# A helical minibinder against a DUF2344 protein

The target was a DUF2344 domain-containing protein from Oscillospiraceae, and the sequence used may represent just one domain of it.

Target sequence: MKNVRVFYRKFGPCKYISHLDTNRVMIRAIGKSRLNIWRTEGFNQHAYITFALPLSLGFASECESMDFRVLDDNEDLSLIPDRLNACLPDGIRVLRCAESVHKPADIDSSKYTVILEPMNEGDISDKELSEKLKAFLDSPEIIVEKKTKKGMKNIDLKPYILAFDPYEGDKVCFDLKLPAGSTLNINPNLLINAFADQLGVELYADITRAAIYTKGGEEFA

Starting binder, a 66-residue minibinder: SLEELVEELKEKADNVEDAEEFEEYMSKKKLDNIEEIFAEAQDEKAEKEFKEIGKALFKVQRRFNR

Co-folded model of the target and the binder:
Amino acid sequence: MKNVRVFYRKFGPCKYISHLDTNRVMIRAIGKSRLNIWRTEGFNQHAYITFALPLSLGFASECESMDFRVLDDNEDLSLIPDRLNACLPDGIRVLRCAESVHKPADIDSSKYTVILEPMNEGDISDKELSEKLKAFLDSPEIIVEKKTKKGMKNIDLKPYILAFDPYEGDKVCFDLKLPAGSTLNINPNLLINAFADQLGVELYADITRAAIYTKGGEEFA
Amino acid sequence: SLEELVEELKEKADNVEDAEEFEEYMSKKKLDNIEEIFAEAQDEKAEKEFKEIGKALFKVQRRFNR
């Protein structure tokens, strides 16, 4: 048996398929493709798949992955993307399939591409929004309230902004790198909502997970 | 239709008690029509409707601190 990692995009209308639904879609696609993978034992046998990270409902991604065990050690992994894609909706597209390299526990950060705009057209110009965002991020601290096991706690987001890289576009656009993984995970919406609260303008963010990184700085593979 | 789906989701967003309720409702509404909905995403009207879905979801998620 081989531990295999399938990398896929999730985009377009499929942004609005939950992580639970993505699991159901993948199990159905594996069944239709007739891939011979390890299944759970007992009464309700089904394909056993795991995901490196959940993806928030409403986010797109260029870098999602699922793992499963291929029973035949001679399985040609290069054929798996086309077999799966034939059984998937257009907004979920398998990019490649290979033996797994990193463990999910090795993940420590994600990079997001964010396109930010006012919820209501005209509430703020893109130029002012960009200027206010820069000033907000340049603050010496960014205190937010976050739910913990002990209740609501104030935390400073500033040390968790691992990278911020604005770029040219029709809207306010930037790349944002934040902690991700099982130990610590900072959702981009926590920062965006803190900014909207300080700004006093309702915002909408179109968020794409662009890359996942390991503790050593490598892209998750 | 996409326009009908948007209207249903906006109404539901105004009436949910938590984000999980809304997300589960969205999940149930999409299973039968995802390929048709994706095919419709290619014109300006469809893009505007999809953005309204995204805005409704974003508002619910912020309201319930998700």
């Amino acid at each position: 048996m081989k531990n295999v990692r399938v990398f896929y995009r999730k985009f377009g209308p499929c942004k609005y398929i939950s992580h639970l639904d993505t699991n159901r879609v993948m199990i159905r696609a594996i069944g239709k493709s007739r891939l011979n993978i390890w299944r759970t034992e007992g009464f309700n046998q089904h394909a056993y798949i795991t995901f490196a990270l959940p993806l928030s409902l409403g986010f797109a991604s260029e870098c999602e992955s699922m793992d499963f065990r291929v029973l035949d050690d001679n399985e040609d992994l290069s054929l798996i993307p086309d077999r799966l894609n034939a059984c998937l909706p257009d907004g979920i597209r398998v990019l490649r399939c290979a033996e797994s390299v990193h463990k999910p526990a090795d993940i420590d950060s994600s990079k997001y591409t964010v396109i930010l705009e006012p919820m209501n057209e005209g509430d703020i110009s893109d130029k002012e929004l960009s200027e206010k965002l820069k000033a907000f991020l340049d603050s010496p601290e960014i205190i937010v309230e976050k739910k913990t096991k002990k209740g609501m706690k104030n935390i400073d987001l500033k040390p968790y902004i691992l990278a911020f890289d604005p770029y040219e576009g029709d809207k306010v656009c930037f790349d944002l790198k934040l902690p991700a993984g099982s130990t610590l995970n900072i959702n981009p919406n926590l920062l965006i909502n803190a900014f909207a609260d300080q700004l006093g303008v309702e915002l909408y963010a179109d968020i794409t997970r662009a890359a996942i990184y390991t503790k050593g700085g490598e892209e998750f593979a | 239709s996409l326009e009908e789906l948007v209207e249903e989701l906006k109404e539901k967003a105004d009436n949910v008690e938590d984000a999980e309720e809304f997300e589960e409702y969205m999940s149930k509404k999409k299973l039968d029509n995802i390929e048709e909905i994706f095919a419709e995403a290619q014109d300006e009207k469809a893009e505007k409707e999809f953005k309204e879905i995204g805005k409704a979801l974003f508002k619910v998620q912020r309201r319930f601190n998700r």

The site on the target ran from the segment bearing Pro13, Tyr16 and Asp21, with loops at Leu57 and Asp90 nearby, across to strand residues Glu117 and Tyr204 and the helix carrying Asn193 and Asp197. The binder met it with its second, third and fourth helices and a connecting loop. No binding measurements enter this account; every structure and effect was predicted.

## The Asp90 loop and the surroundings of target Tyr16

When Phe38His was introduced into the starting binder, the predicted complex was about as tight as before. Phe38, on helix 3, had rested against target Pro13, Asp90 and Gly91. Histidine touched only Asp90 but hydrogen bonded to it, so a polar contact perhaps made up for the lost packing. The starting design was kept.

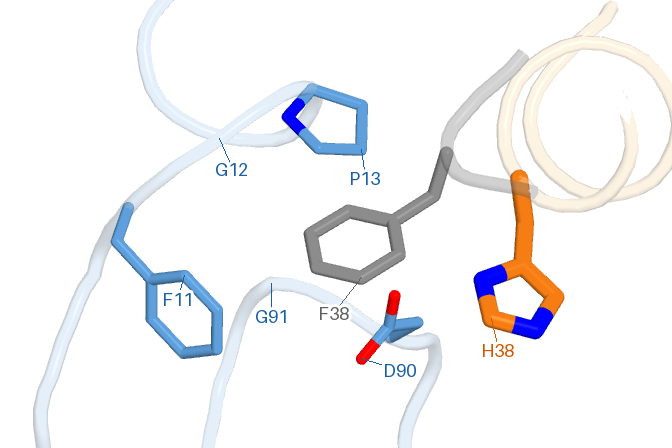
Phe38His beside target Pro13, Asp90 and Gly91, with the old side chain gray, the new one orange and the target's residues blue. Only one of the repeated predictions is pictured each time, with dashes for its possible hydrogen bonds; the text counts only contacts that most of the models share.

With Gly54Asp in the binder, predicted binding weakened. Gly54, on helix 4, had only grazed target Tyr16 and Tyr204. Aspartate formed a salt bridge with target Lys15 and both packed against and hydrogen bonded to Tyr16, while binder Phe58, Gln61 and Arg62 picked up contacts further along. These gains do not explain the result; possibly burying a carboxylate where there had been no side chain cost more than they returned. Glycine stayed.

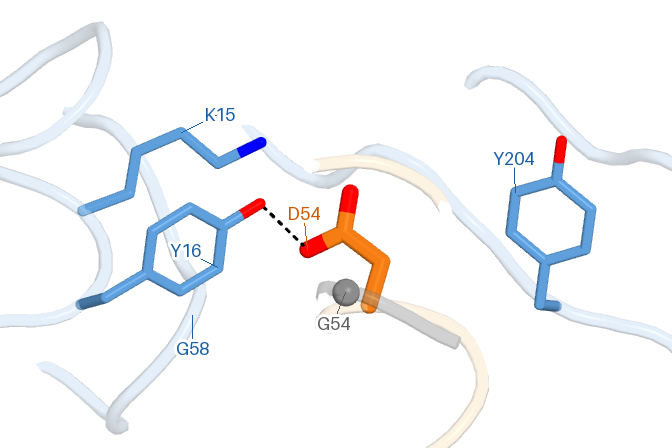
Gly54Asp with target Lys15, Tyr16, Gly58 and Tyr204.

Variant Met26Gly gave a large loss of predicted affinity and was dropped. Met26, on helix 2, had lain against the ring of target Tyr16, whereas glycine made no lasting contact. The change probably uncovered a nonpolar surface, and glycine may also have loosened the helix.

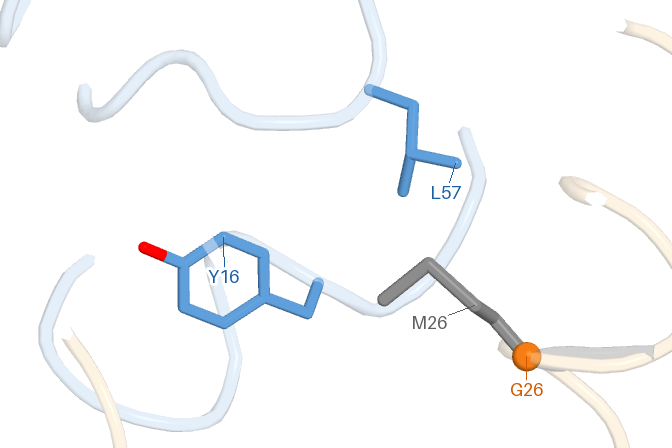
Met26Gly near target Tyr16 and Leu57.

The Phe38Asp variant, set against the starting design, was predicted to bind about equally well and was not kept. Aspartate gave up the packing on target Pro13 and Gly91, but touched Asp90 and hydrogen bonded to its backbone. That even a like charge near Asp90 was tolerated suggested that the phenyl ring had been contributing little.

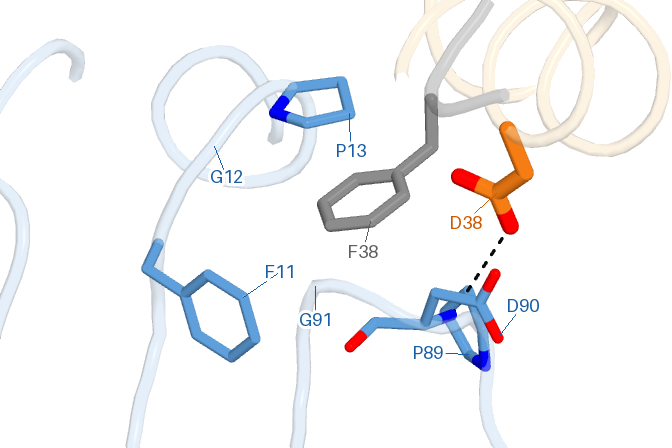
Phe38Asp with target Pro13, Pro89, Asp90 and Gly91.

Met26Ala made a far worse binder in the prediction and was also dropped. Like glycine, alanine lost the contact with target Tyr16, and binder Lys55 lost its hydrogen bond to the backbone of target Met119. Since alanine suits a helix well, missing side-chain bulk was a likelier explanation for both results than backbone flexibility.

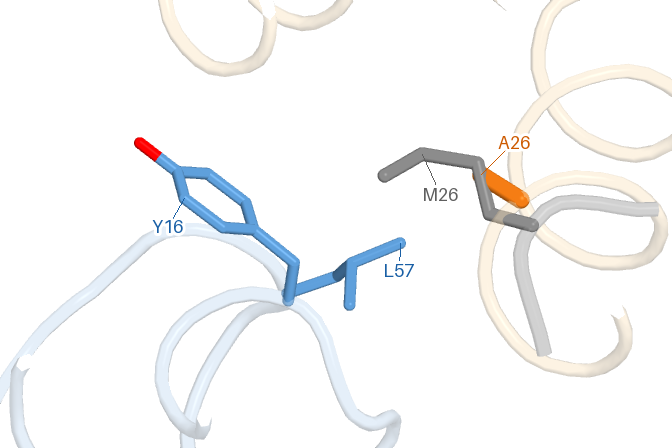
Met26Ala near target Tyr16 and Leu57.

## The strand surface at target Tyr204

When Phe58Tyr was introduced, the modelled complex was essentially no tighter or weaker. Phe58, on helix 4, had covered target Leu203, Tyr204 and Ala205. Tyrosine kept Leu203 and Tyr204, exchanged Ala205 for Met119 and hydrogen bonded to target Asn193. The hydroxyl apparently found a partner without net benefit, and the starting design remained the best so far.

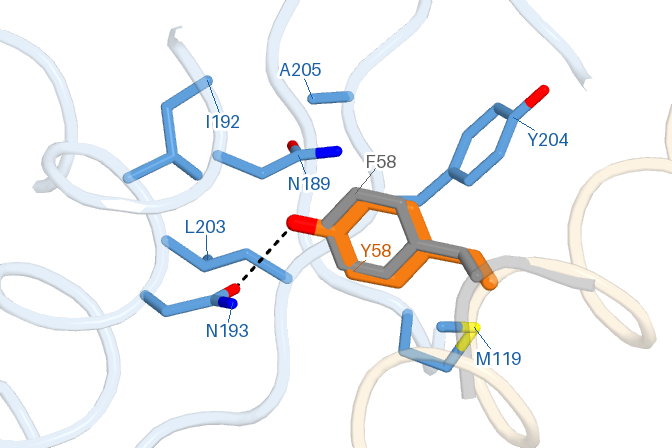
Phe58Tyr among target Met119, Asn193, Leu203, Tyr204 and Ala205.

## The segment from target Pro13 to Tyr16

With Lys30Asp in the binder, predicted binding improved, and this variant became the best design so far. Both side chains at this helix 2 position packed against target Tyr16, and aspartate made no salt bridge. The difference appeared next door, where binder Leu31 gained contact with target Ile17 and Val25. Removing the long, positive lysine may have let the helix settle more closely.

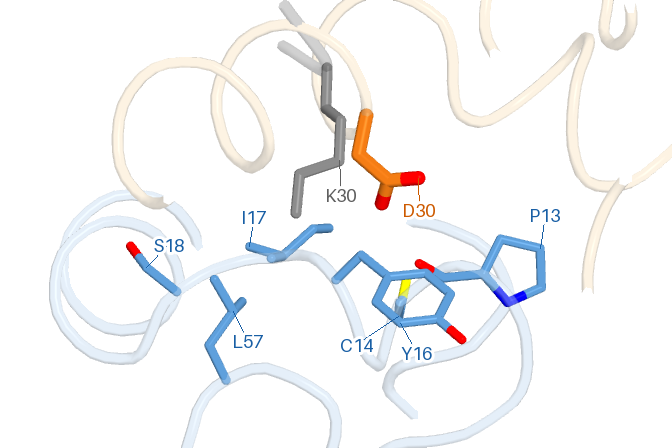
Lys30Asp with target Pro13, Cys14, Tyr16 and Ile17.

Variant Ile53Val, made on the Lys30Asp design, gave a large loss of predicted affinity. Valine at this helix 4 position still touched target Tyr16, and binder Phe50 regained a backbone hydrogen bond to that residue. However, binder Leu31 lost target Ile17 and Val25, and binder Ile34 lost Pro13. Isoleucine's extra carbon may have supported the packing that positioned helix 2 and the following loop, and Ile53 was retained.

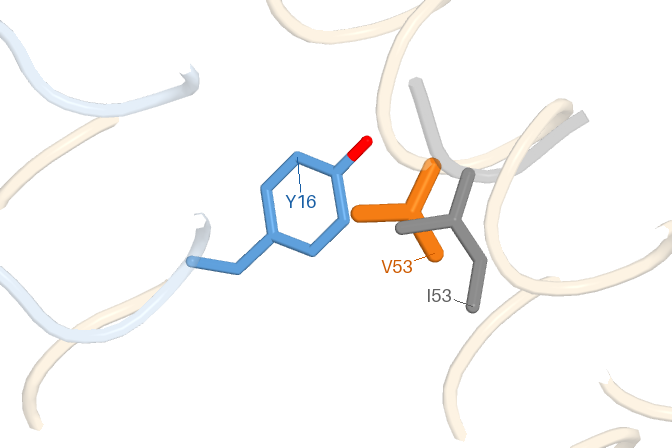
Ile53Val against target Tyr16.

The Phe38Leu variant, set against the best design so far, was a stronger predicted binder and was carried forward with Asp30. In this background phenylalanine had touched target Pro13, Cys14, Asp90 and Gly91; leucine sat on Pro13, Pro89 and Asp90. Binder Ile34 let go of Pro89, and Phe50 recovered its backbone hydrogen bond to target Tyr16. A compact aliphatic group seemed to fit these prolines better than the ring, while keeping the Pro13 packing that histidine and aspartate had given up.

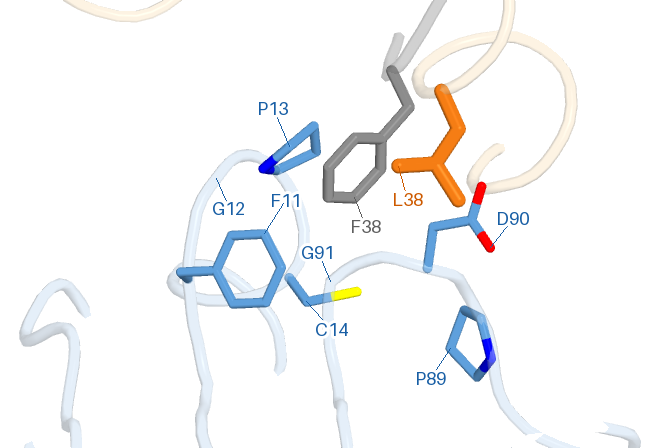
Phe38Leu among target Pro13, Cys14, Pro89, Asp90 and Gly91.

Asp30Met made a better binder by prediction, and the design with Met30 and Leu38 became the best so far. Aspartate had packed only against target Tyr16, whereas methionine also reached Pro13. A flexible, uncharged side chain plausibly suited those two rings. The earlier gain from aspartate therefore probably owed more to losing lysine than to any need for negative charge.

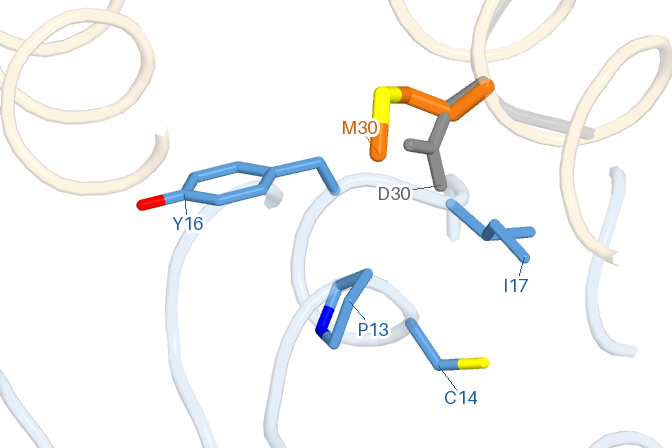
Asp30Met with target Pro13, Cys14, Tyr16 and Ile17.

## Target Tyr204 and the Asn193 helix

When Phe58Gln was introduced, the predicted complex was about as tight as that of the best design so far. Glutamine preserved phenylalanine's contacts with target Tyr204 and Ala205 and added a hydrogen bond to the Ala205 backbone. An aromatic ring thus appeared unnecessary here, though with no gain Phe58 stayed.

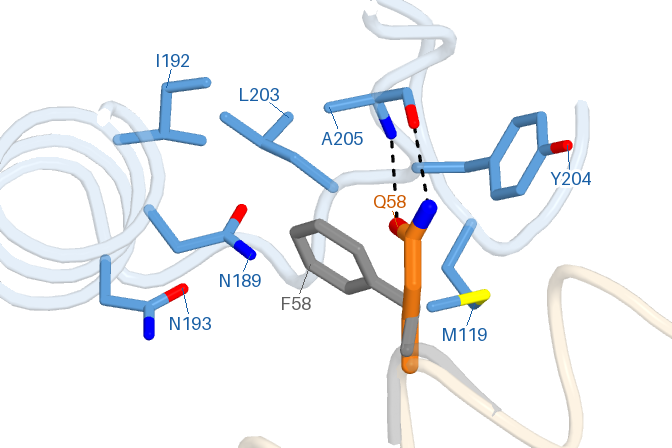
Phe58Gln with target Asn193, Leu203, Tyr204 and Ala205.

With Arg62Tyr in the binder, predicted binding stayed about the same, and the change was not kept. Arg62, on helix 4, had leaned on target Asn193 and formed a salt bridge with Asp197. Tyrosine lay along Asn193, Ala196 and Asp197 and hydrogen bonded to Asp197. Broader packing and a neutral hydrogen bond may have offset the lost ion pair.

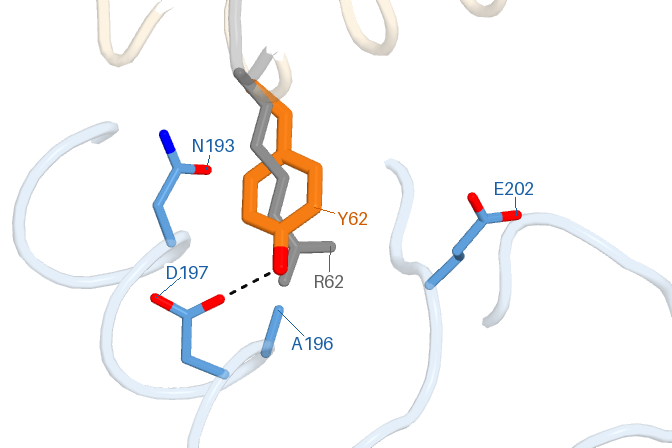
Arg62Tyr beside target Asn193, Ala196, Asp197 and Glu202.

## Target Ser18 and Asp21

Variant Ser27Ala gave a loss of predicted affinity and was set aside. In the best design so far, Ser27 on helix 2 nestled against target Ile17 and Ser18, hydrogen bonding to Asp21 and to both the side chain and backbone of Ser18. Alanine only brushed Tyr16, Ser18 and Asp21, and binder Leu31 lost target Val25. Because the two side chains differ by just a hydroxyl, those hydrogen bonds were the likely source of the difference.

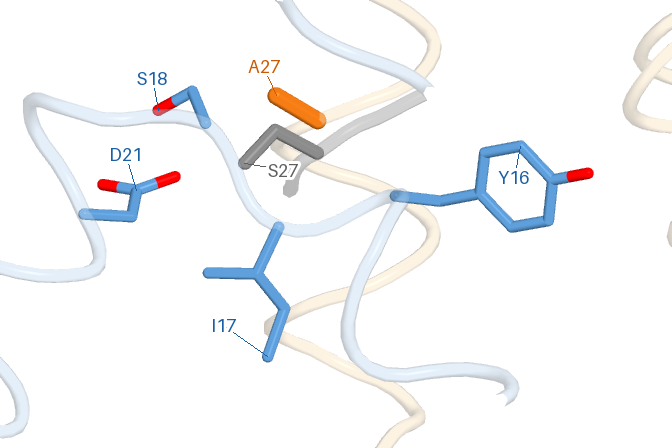
Ser27Ala with target Tyr16, Ile17, Ser18 and Asp21.

## The target's Asn193 helix and the binder's C-terminus

The Arg62Met variant, set against the best design so far, was an equivalent binder in the model and was not adopted. Methionine lost the salt bridge to target Asp197, packed on Asn189 and Asn193, and hydrogen bonded to Asn193 through its backbone. Elsewhere, binder Met26 reached target Leu57, Phe58 reached Ile192, and Asn65 hydrogen bonded to Asn193. As with tyrosine, the salt bridge looked replaceable.

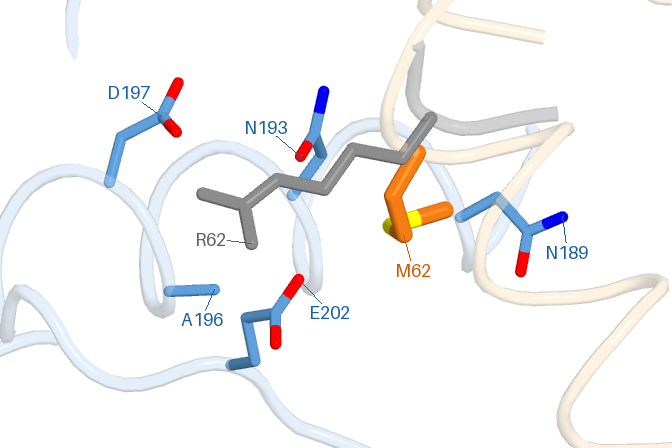
Arg62Met with target Asn189, Asn193, Ala196 and Asp197.

Asn65Ser brought no real change in predicted binding, so asparagine stayed. Asn65, in the binder's C-terminal tail, had made no persistent contact, and serine merely skimmed target Asn193. Binder Arg66 gained a salt bridge with target Asp197, but such a pair on a probably mobile, exposed end may be worth little.

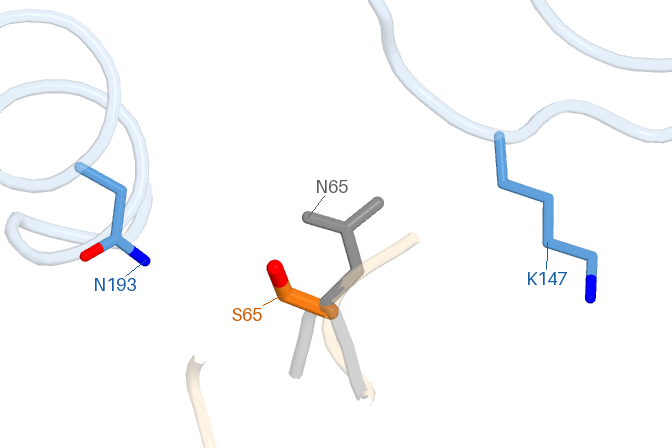
Asn65Ser near target Lys147 and Asn193.

## Binder helix 2 along target Asp21 and Leu57

When Ser27His was introduced, the predicted complex was far weaker, and Ser27 was retained. Histidine touched target Ser18 and Asp21 and still hydrogen bonded to Asp21, but lost serine's hydrogen bonds to Ser18 and its contact with Ile17. Binder Leu31 came off target Val25, and Ile34 came off Ile17. The ring was probably too large and pushed this stretch of the binder away; together with alanine, it pointed to a need for both small size and a hydroxyl.

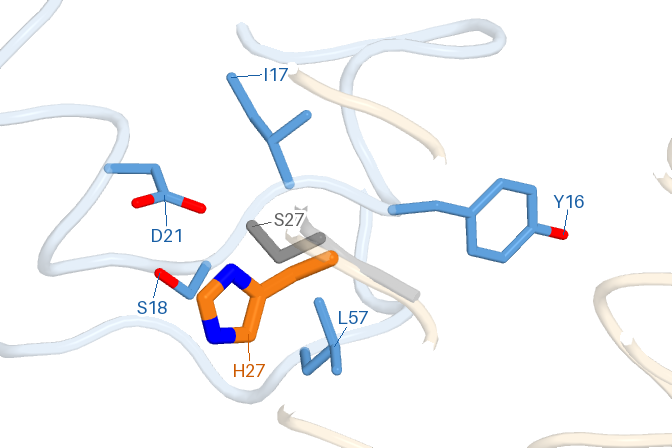
Ser27His with target Tyr16, Ile17, Ser18 and Asp21.

With Met26Val in the binder, predicted binding stayed about the same, and methionine was kept. Valine packed against target Leu57 instead of Tyr16. The heavy losses with glycine and alanine may therefore have reflected too little nonpolar bulk more than the loss of Tyr16 contact itself, although valine was tested with Met30 and Leu38 present, which could have cushioned the change.

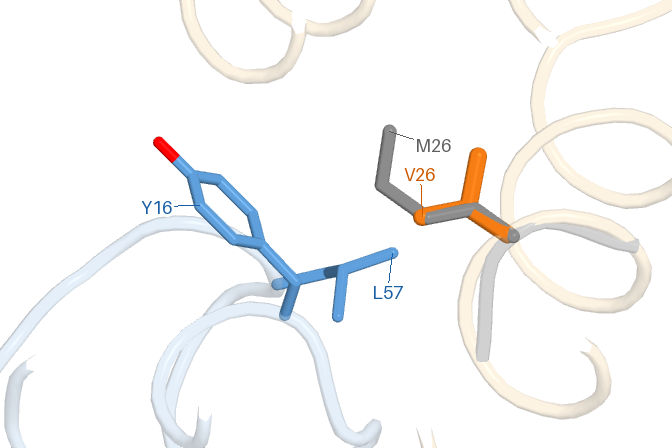
Met26Val near target Tyr16 and Leu57.

## What this target wants from a binder

The best design overall was Lys30Met/Phe38Leu. It was predicted to bind far better than the starting design, and its interface was modelled with confidence.

Final sequence: SLEELVEELKEKADNVEDAEEFEEYMSKKMLDNIEEILAEAQDEKAEKEFKEIGKALFKVQRRFNR

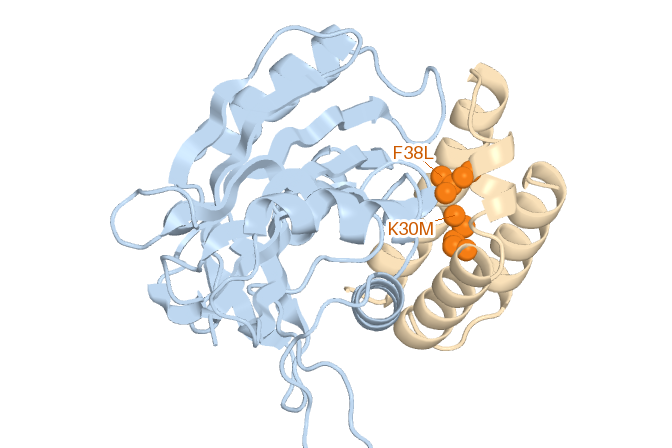
The whole final complex, with the target pale blue, the binder pale orange and the side chains that differ from the start, Met30 and Leu38, as orange spheres.

The predictions favored close, largely nonpolar packing around target Pro13 and Tyr16. On the binder, that meant methionine at 30 to span both rings, leucine at 38 against Pro13 and Pro89, isoleucine at 53, and a hydrophobic side chain larger than alanine at 26. Glycine was preferred to aspartate at 54, where the final backbone hydrogen bonded to target Tyr16. The clearest polar requirement was serine at 27, small enough to fit and able to bond with target Ser18 and Asp21. Binder Leu31, Ile34 and Phe50 also contacted this region, but were never varied.

The side facing target Tyr204 and the Asn193 helix was more permissive. Binder position 58 accepted phenylalanine, tyrosine or glutamine, 62 accepted arginine, tyrosine or methionine, and 65 accepted asparagine or serine, with new polar contacts bringing no clear predicted gain. The predictions argued against glycine or alanine at 26, valine at 53, aspartate at 54, lysine at 30, and either removing the hydroxyl or adding a bulky ring at 27.